Q: The target is a bacterial stress-response A/B barrel domain-containing protein.

Target sequence: MARVKHIALVQFKADTTPDQIDQVFSTLLDLSESIPGVEDFISGANNSPEGLAGGHTHAFVMTLTDAAARDAYLTHPEHQAFVQNYLPLIEKVTVVDFEL

Starting nanobody binder, numbered sequentially along the chain: EVQLVESGGGLVEAGGSLRLSCVASGLVFDLQSSAWFRQVPGQEREFVSHIIYIFGITYYADSVKGRFTISRDNAKNAMYLQMNELKPDDTAVYYCAASDKIPPEDQERWGDGFWGQGTQVTVSS

Folding the sequences together gives this model.
């Protein structure tokens, strides 16, 4: 079973504070450590100079053991609770997944 | 640019069902959310339901809760409104809307979105 990269580009609302952004990614890191099948998590603020970010301010990349683990992560109750809690801070999200 | 086309409207007796469809085309990969609104001539557009694409989070106006179900087919870029237990008060032109932003839960934030031309639903008593 091939590993999956789960990549999300996030635009936070203009009034979202740095502390709120830190809380979002800290919580995602906690989820990556508690939910089975998540192998790796990295995140960061966009610093690309090309003007091709489409308004996205941040990104994260998560590695999952396989597509079933990715599907289980997406439907996991803790992940769904995270989304509902932090959705008010988010302007848009663009997601790309691919297999290794 | 996004184009939205509604279909599925028509005449139905009270208590009946209809399923509305809204198909999006164009630069659809940026879309984050879509909604149904309805309008009776001479009145402001009324929010019916929306769906936020991340996890299919849905919201409904109180007047339609339990009777209407919004859904989305991600592969077809199509949104649906299943309308059951229709009442004469549901008679209106139904509009689909879509946005490249995740709106707050109320309807006024759809002003910058993309809109279809509407489909008539008429519920006879």
């Amino acid at each position: 079973m091939a590993r999956v990269k789960h990549i999300a580009l996030v635009q936070f609302k203009a009034d979202t504070t740095p502390d709120q952004i830190d809380q979002v990614f800290s919580t995602l890191l906690d989820l990556s450590e508690s939910i089975p099948g998540v192998e790796d998590f990295i995140s960061g603020a966009n610093n690309s100079p090309e003007g091709l970010a489409g308004g996205h301010t941040h990104a994260f990349v998560m590695t999952l053991t396989d597509a079933a683990a990715r599907d289980a992560y997406l439907t996991h109750p803790e992940h769904q609770a995270f989304v509902q809690n932090y959705l008010p801070l988010i302007e848009k999200v663009t997601v790309v997944d691919f297999e290794l | 640019e996004v184009q939205l086309v509604e279909s599925g409207g028509g005449l139905v007796e009270a208590g009946g069902s209809l399923r509305l469809s809204c198909v999006a085309s164009g630069l659809v990969f940026d879309l984050q959310s879509s909604a149904w609104f309805r309008q009776v001539p001479g009145q402001e557009r009324e929010f019916v339901s929306h769906i936020i694409y991340i996890f299919g989070i849905t919201y409904y106006a109180d007047s339609v809760k339990g009777r209407f179900t919004i859904s989305r087919d991600n592969a077809k870029n199509a949104m649906y409104l299943q309308m059951n237990e229709l009442k004469p008060d549901d008679t209106a032109v139904y509009y689909c809307a879509a946005s490249d932003k995740i709106p707050p839960e109320d309807q006024e934030r759809w002003g910058d979105g993309f809109w279809g031309q509407g489909t008539q639903v008429t519920v006879s008593s």

A: Every structure and every effect on binding described here comes from a computational prediction rather than a measurement.

Q: The first variant is F55S+D100E. In the binder, F55 of CDR2 rests against target L74, H79 and V83, while D100 of CDR3 grazes target E91 and K92. Tell me plainly whether the pair helps or harms binding.

A: It harms predicted binding, so the starting design remains the template, the best design so far. The variant has no reliable placement on the target. Losing the phenylalanine's hydrophobic contacts may matter, but the two substitutions cannot be separated.

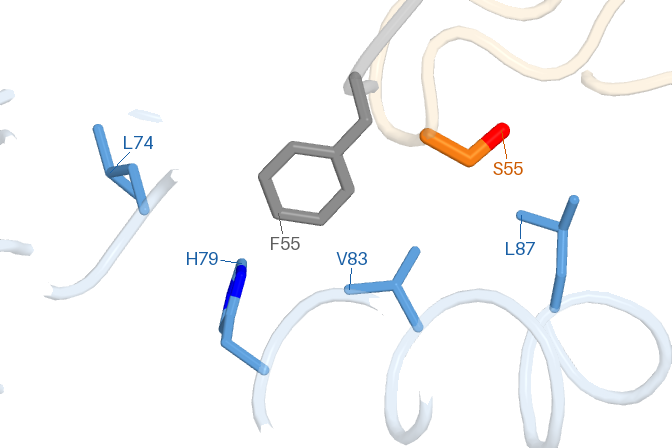
F55S beside target L74, H79, V83 and L87, with the old side chain gray, the new one orange and target residues blue. In every panel, a dashed line is a polar contact in that particular model; a bond that most other predictions lack is treated as absent in the text.

Q: In CDR2, binder I54 lightly brushes target L87, and binder I57 brushes target V83, Q84 and L87. Does I54D+I57L reduce binding?

A: Yes, it is predicted to reduce it, and the template stays. No dependable bound structure emerges. A charged aspartate may be costly beside this largely hydrophobic patch, although the leucine could also contribute.

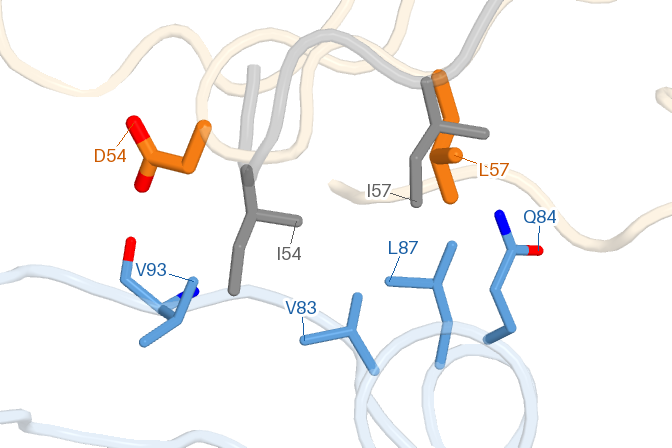
I54D+I57L with target V83, Q84, L87 and V93.

Q: Binder I102 in CDR3 sits against target L87, I90, E91 and K92, and its backbone hydrogen-bonds to target K13 and the E91 backbone. I'm curious whether changing it along with the lightly engaged I54, as I54M+I102H, leaves the target bound more firmly.

A: No, less firmly in the prediction, and neither substitution is kept. The binding geometry becomes uncertain. Histidine's polar ring plausibly suits isoleucine's nonpolar niche poorly, though methionine's share is unknown.

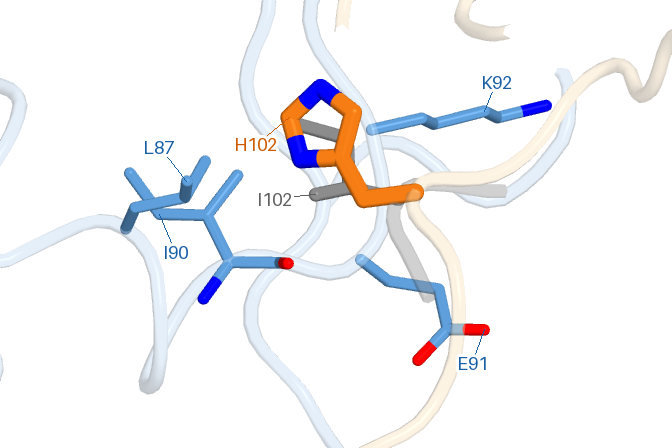
I102H with target L87, I90, E91 and K92.

Q: F55G alone removes the binder ring that lies against target L74, H79 and V83. Does it compromise binding relative to the template?

A: No, it's a predicted improvement, and this variant becomes the template. The backbone of G55 hydrogen-bonds to target Q80. Glycine has no side chain and allows unusual backbone angles, which may let CDR2 settle against the target's helical surface. The ring's contacts are apparently dispensable.

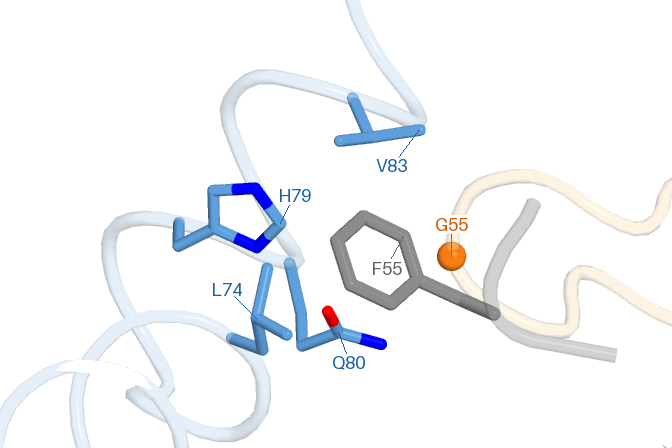
F55G with target L74, H79, Q80 and V83.

Q: Binder G55 now offers its backbone to target Q80. Is binding gained or reduced with G55E?

A: Reduced, as modelled, so glycine stays. E55 hydrogen-bonds to target H79 and leans on Q80 and V83, but the backbone bond is gone. Binder I54 also loses target V93, and binder I57 loses target L87. Making room for a side chain here seems to displace its hydrophobic neighbors.

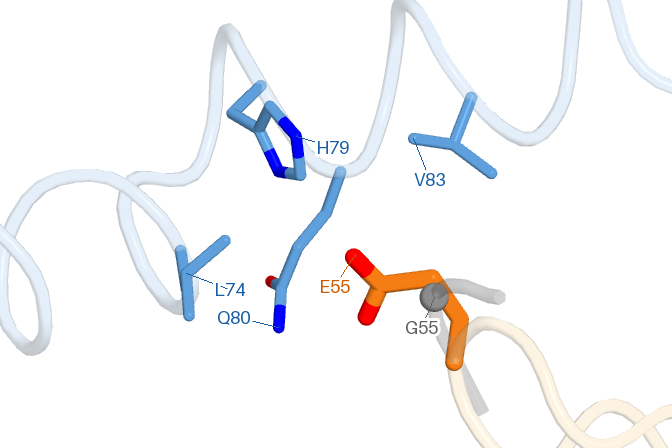
G55E with target L74, H79, Q80 and V83.

Q: Binder E105 in CDR3 lies against target P88. True or false: the E105P variant binds less tightly than the template.

A: False; computed binding is roughly equal, and the template keeps E105. Proline makes no lasting contact with the target, which suggests that touching P88 is worth little, or that a stiffer loop offsets the loss.

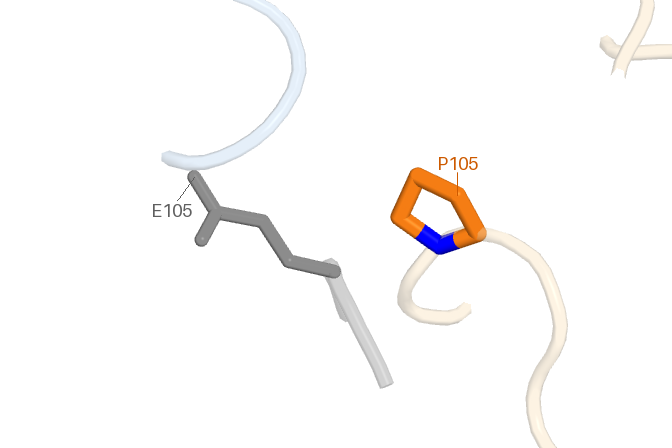
E105P, with the old binder laid onto the new pose and no target residue close enough to draw.

Q: Binder Y59 in CDR2 skims target L87. Binder I102 contacts target L87, I90 and E91, with backbone bonds to K13 and E91. Does Y59N+I102L help or harm binding?

A: It harms it, by this prediction, and is not carried forward. N59 has no stable target contact. L102 keeps the packing and the E91 bond but loses the bond to target K13, while binder I57 slips off target L87. Leucine's different branching may shift the loop, though losing the tyrosine could matter too.

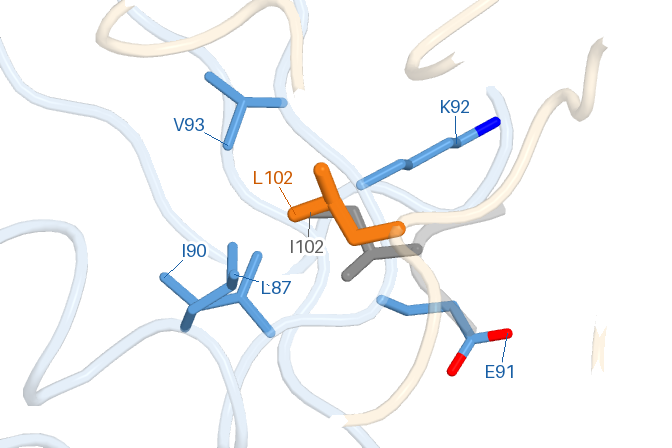
I102L with target L87, I90, E91, K92 and V93.

Q: In the template, I54 touches target V83 and V93, and K101 in CDR3 touches target E91. Does I54L+K101R reduce binding?

A: No, it increases predicted binding, and both substitutions enter the template. L54 reaches target L87 as well as V83 and V93, while R101 stays against target E91 and adds a salt bridge to it. A fuller hydrophobic fit and the charge pairing are both plausible causes, and neither can take sole credit.

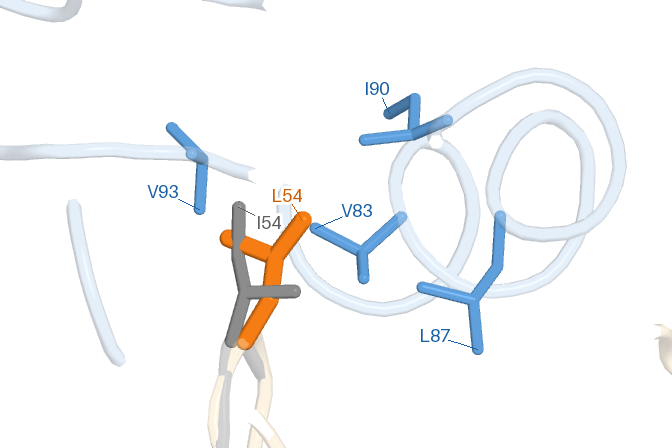
I54L with target V83, L87, I90 and V93.

Q: Binder G111 in CDR3 has no persistent contact with the target. I'd appreciate your insight on whether G111N leaves the target bound more firmly.

A: No, about as firmly, according to the model, so G111 remains. Asparagine doesn't engage the target either, which probably explains why it is tolerated.

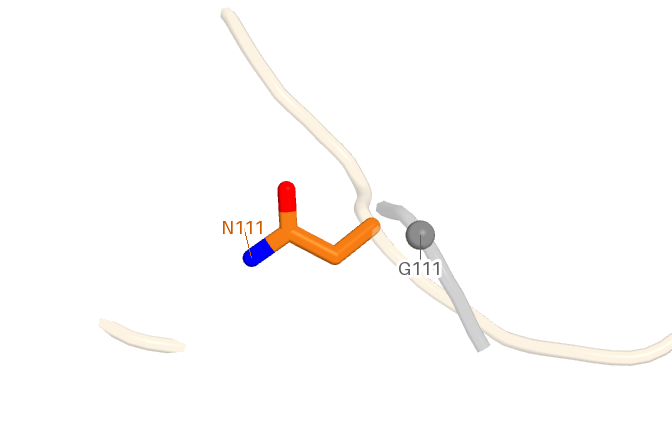
G111N, with no target residue near enough to show.

Q: Binder I52 in CDR2 meets target L87, whereas binder R109, W110 and D112 in CDR3 make no regular target contact. Does I52V+R109E+W110E+D112F compromise binding?

A: No, it's a computed improvement, and all four join the template. The smaller V52 still meets target L87, and the other three still have no consistent target partner. The contacts don't explain the gain; a change in loop shape or overall charge is only a possibility.

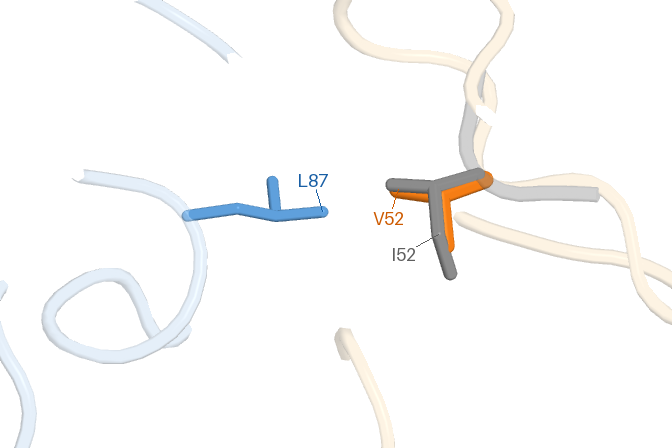
I52V with target L87.

Q: Binder L54 now nestles among target V83, L87, I90 and V93, and binder I57 covers target V83, Q84 and L87. Is binding gained or reduced with L54G+I57F?

A: Greatly reduced in the prediction, so the template stands. G54 only grazes target V83 and L87, while F57 lies on target Q80, V83 and Q84, without L87. Binder I102 also loses its backbone bond to target K13. Removing leucine probably leaves a hydrophobic gap, and the bulky ring may shift the binder further.

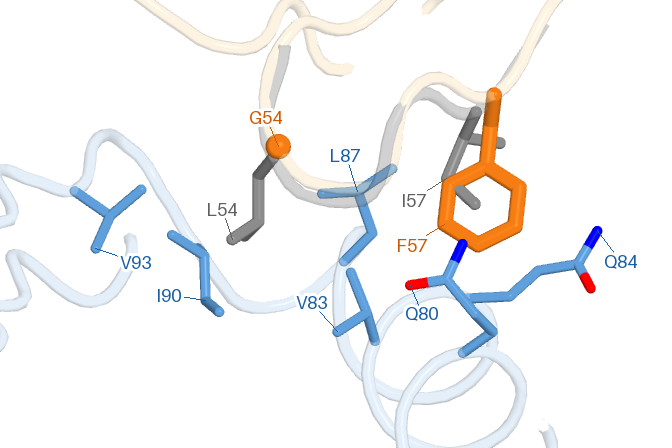
L54G+I57F with target Q80, V83, Q84, L87, I90 and V93.

Q: Binder P104 in CDR3 makes no sustained target contact. True or false: the P104G variant binds less tightly than the template.

A: True, it is expected to bind far less tightly, and proline is retained. The variant cannot be placed on the target with confidence. Direct contacts offer no explanation, but proline restricts the backbone where glycine frees it, so P104 may hold nearby binder R101 and I102 in position.

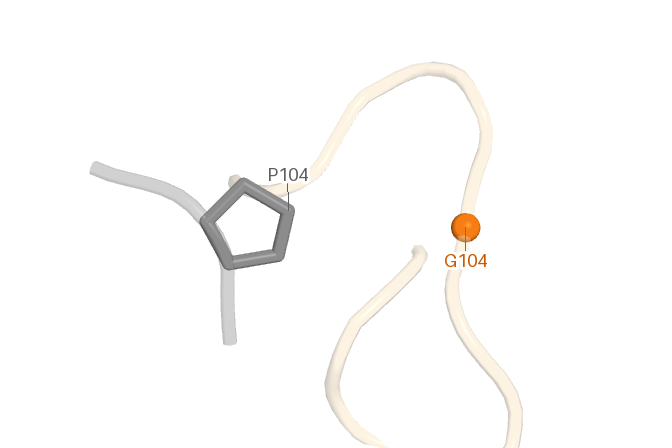
P104G, with the variant laid onto the earlier design's pose and no target residue close enough to draw.

Q: Binder L54 sits among target V83, L87, I90 and V93, and binder R101 forms a salt bridge with target E91. Tell me plainly whether L54R+R101K helps or harms.

A: It harms modelled binding severely and is set aside. No trustworthy bound arrangement appears. Earlier templates accommodate K101, so the likelier cause is arginine's charge among nonpolar side chains at position 54, though this pair doesn't isolate it.

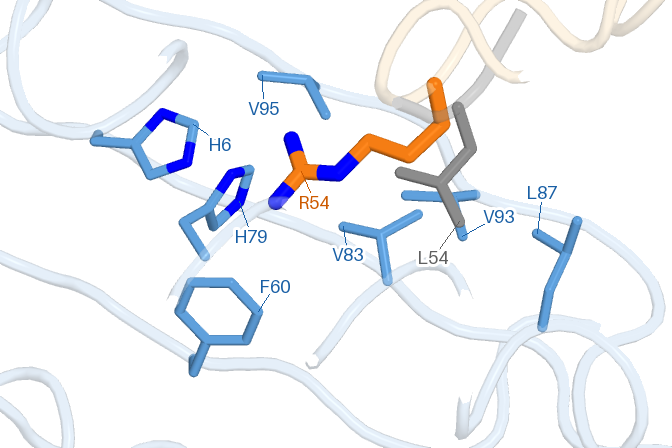
L54R with target H6, F60, H79, V83, L87, V93 and V95.

Q: L54I+Y59T returns isoleucine to that same hydrophobic patch and replaces the binder tyrosine that skims target L87. Does it reduce binding?

A: Yes, predicted binding falls, and the template is unchanged. I54 keeps target V83 and V93 but misses L87 and I90, and T59 has no stable target contact. Leucine, branching farther from the backbone, seems to fit the patch better. However, both variants that replace Y59 fare worse, so the tyrosine may count as well.

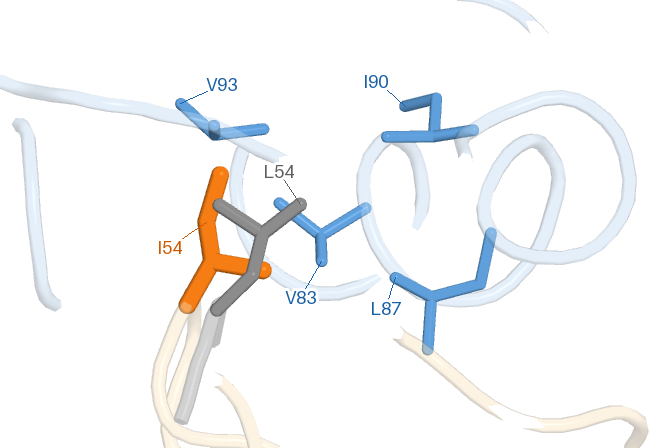
L54I with target V83, L87, I90 and V93.

Q: Binder G55 bonds through its backbone to target Q80, and binder R101 pairs with target E91. I'm curious whether G55H+R101L holds the target more firmly.

A: No, far less firmly, as computed, and both are dropped. H55 hydrogen-bonds to the backbone of target L74 and touches H79 and V83. L101 contacts target E91 and K92 but cannot form a salt bridge. Binder I102 gains target K92, while binder L54 loses target L87 and V93. As with G55E, a side chain at 55 may dislodge its neighbor, and the missing charge at 101 may add to the cost.

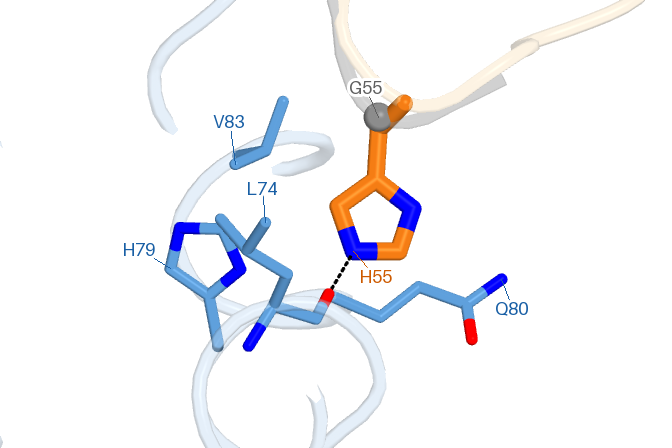
G55H with target L74, H79, Q80 and V83.

Q: Binder F29 and S34 lie in CDR1, and neither consistently touches the target. Does F29D+S34M compromise binding relative to the template?

A: No, it's an improvement in the model and becomes the template. Neither new residue engages the target. Elsewhere, binder R101 gains a hydrogen bond to target Q11 and loses its salt bridge with E91, and binder L54 loses target V93. An indirect adjustment of the loops is possible, but these mixed changes don't clearly account for the gain.

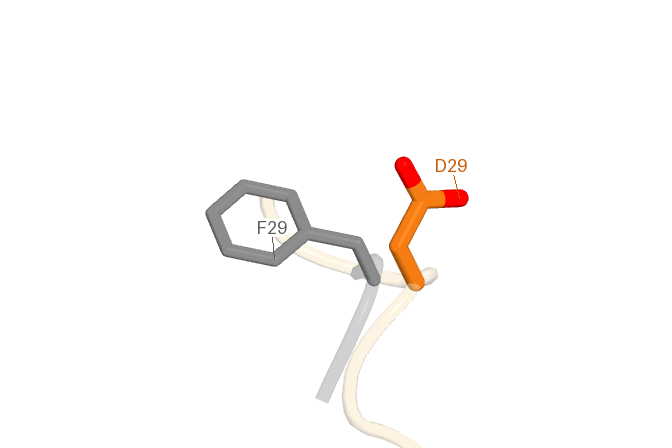
F29D, with no target residue near enough to show.

Q: Binder G55 still bonds to target Q80, and binder I102 rests on target L87, I90 and E91, with backbone bonds to K13 and E91. Is binding gained or reduced with G55M+I102R?

A: Sharply reduced, the prediction says, so the template stays. The complex is too uncertain to assign new contacts. Methionine may crowd CDR2, and arginine brings a long, charged side chain to a largely nonpolar site; either or both could be responsible.

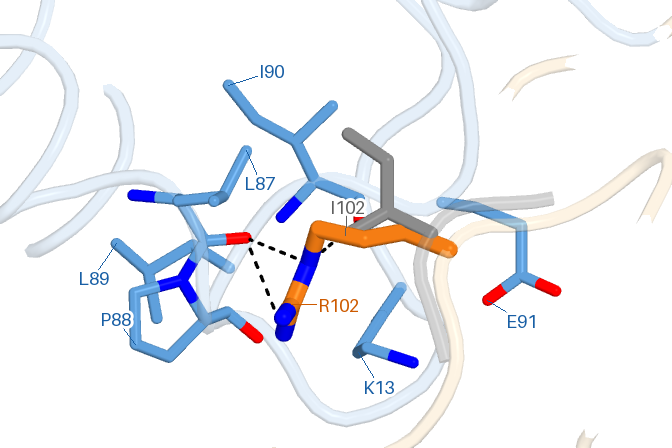
I102R with target K13, L87, P88, L89, I90 and E91.

Q: Which design comes out best overall?

A: The one carrying F29D+S34M+I52V+I54L+F55G+K101R+R109E+W110E+D112F. It is predicted to bind far better than the starting design, and its interface is modelled with confidence.

Final sequence: EVQLVESGGGLVEAGGSLRLSCVASGLVDDLQSMAWFRQVPGQEREFVSHIVYLGGITYYADSVKGRFTISRDNAKNAMYLQMNELKPDDTAVYYCAASDRIPPEDQEEEGFGFWGQGTQVTVSS

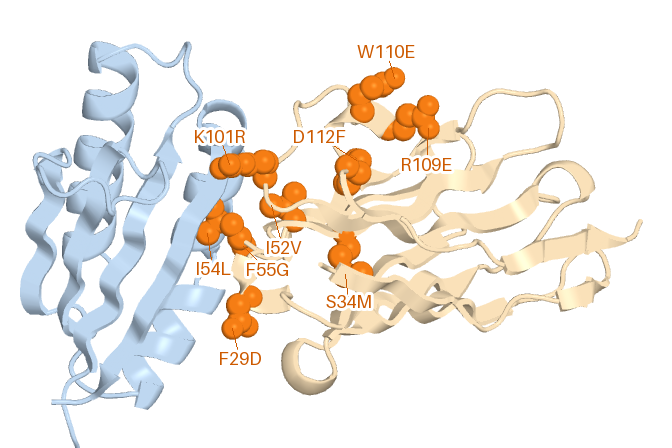
The whole final complex, with the target pale blue, the binder pale orange and side chains that differ from the start as orange spheres.

Q: What does this target want from a binder?

A: The predictions favor aliphatic CDR2 side chains against the target's helical surface: binder V52 on target L87, L54 on target V83 and L87, and I57 on target V83, Q84 and L87. Beside them they favor glycine at 55, whose backbone bonds to target Q80. That preference is especially well supported, since glycine beats both phenylalanine and glutamate in single substitutions.

Around the target's strand at E91 to V93, they favor hydrogen bonds backed by packing. Binder I102 lays a branched, nonpolar side chain against target L87 and I90 while its backbone bonds to K13 and E91. Binder R101 supplies a long hydrogen-bond donor that reaches target Q11 and lies along E91 and K92, despite K92's like charge. Binder Q32 touches target K92 and bonds to the V93 backbone, though no variant tests it. Proline is favored at binder position 104, probably for loop shape, while 105 and 111 each tolerate the one replacement tried.

The predictions argue against a side chain at binder position 55, even one that makes contacts of its own, and against glycine at 104. With less certainty, because these come from paired substitutions, they also disfavor charge or glycine at 54, replacing I102 or Y59, and leucine at 101.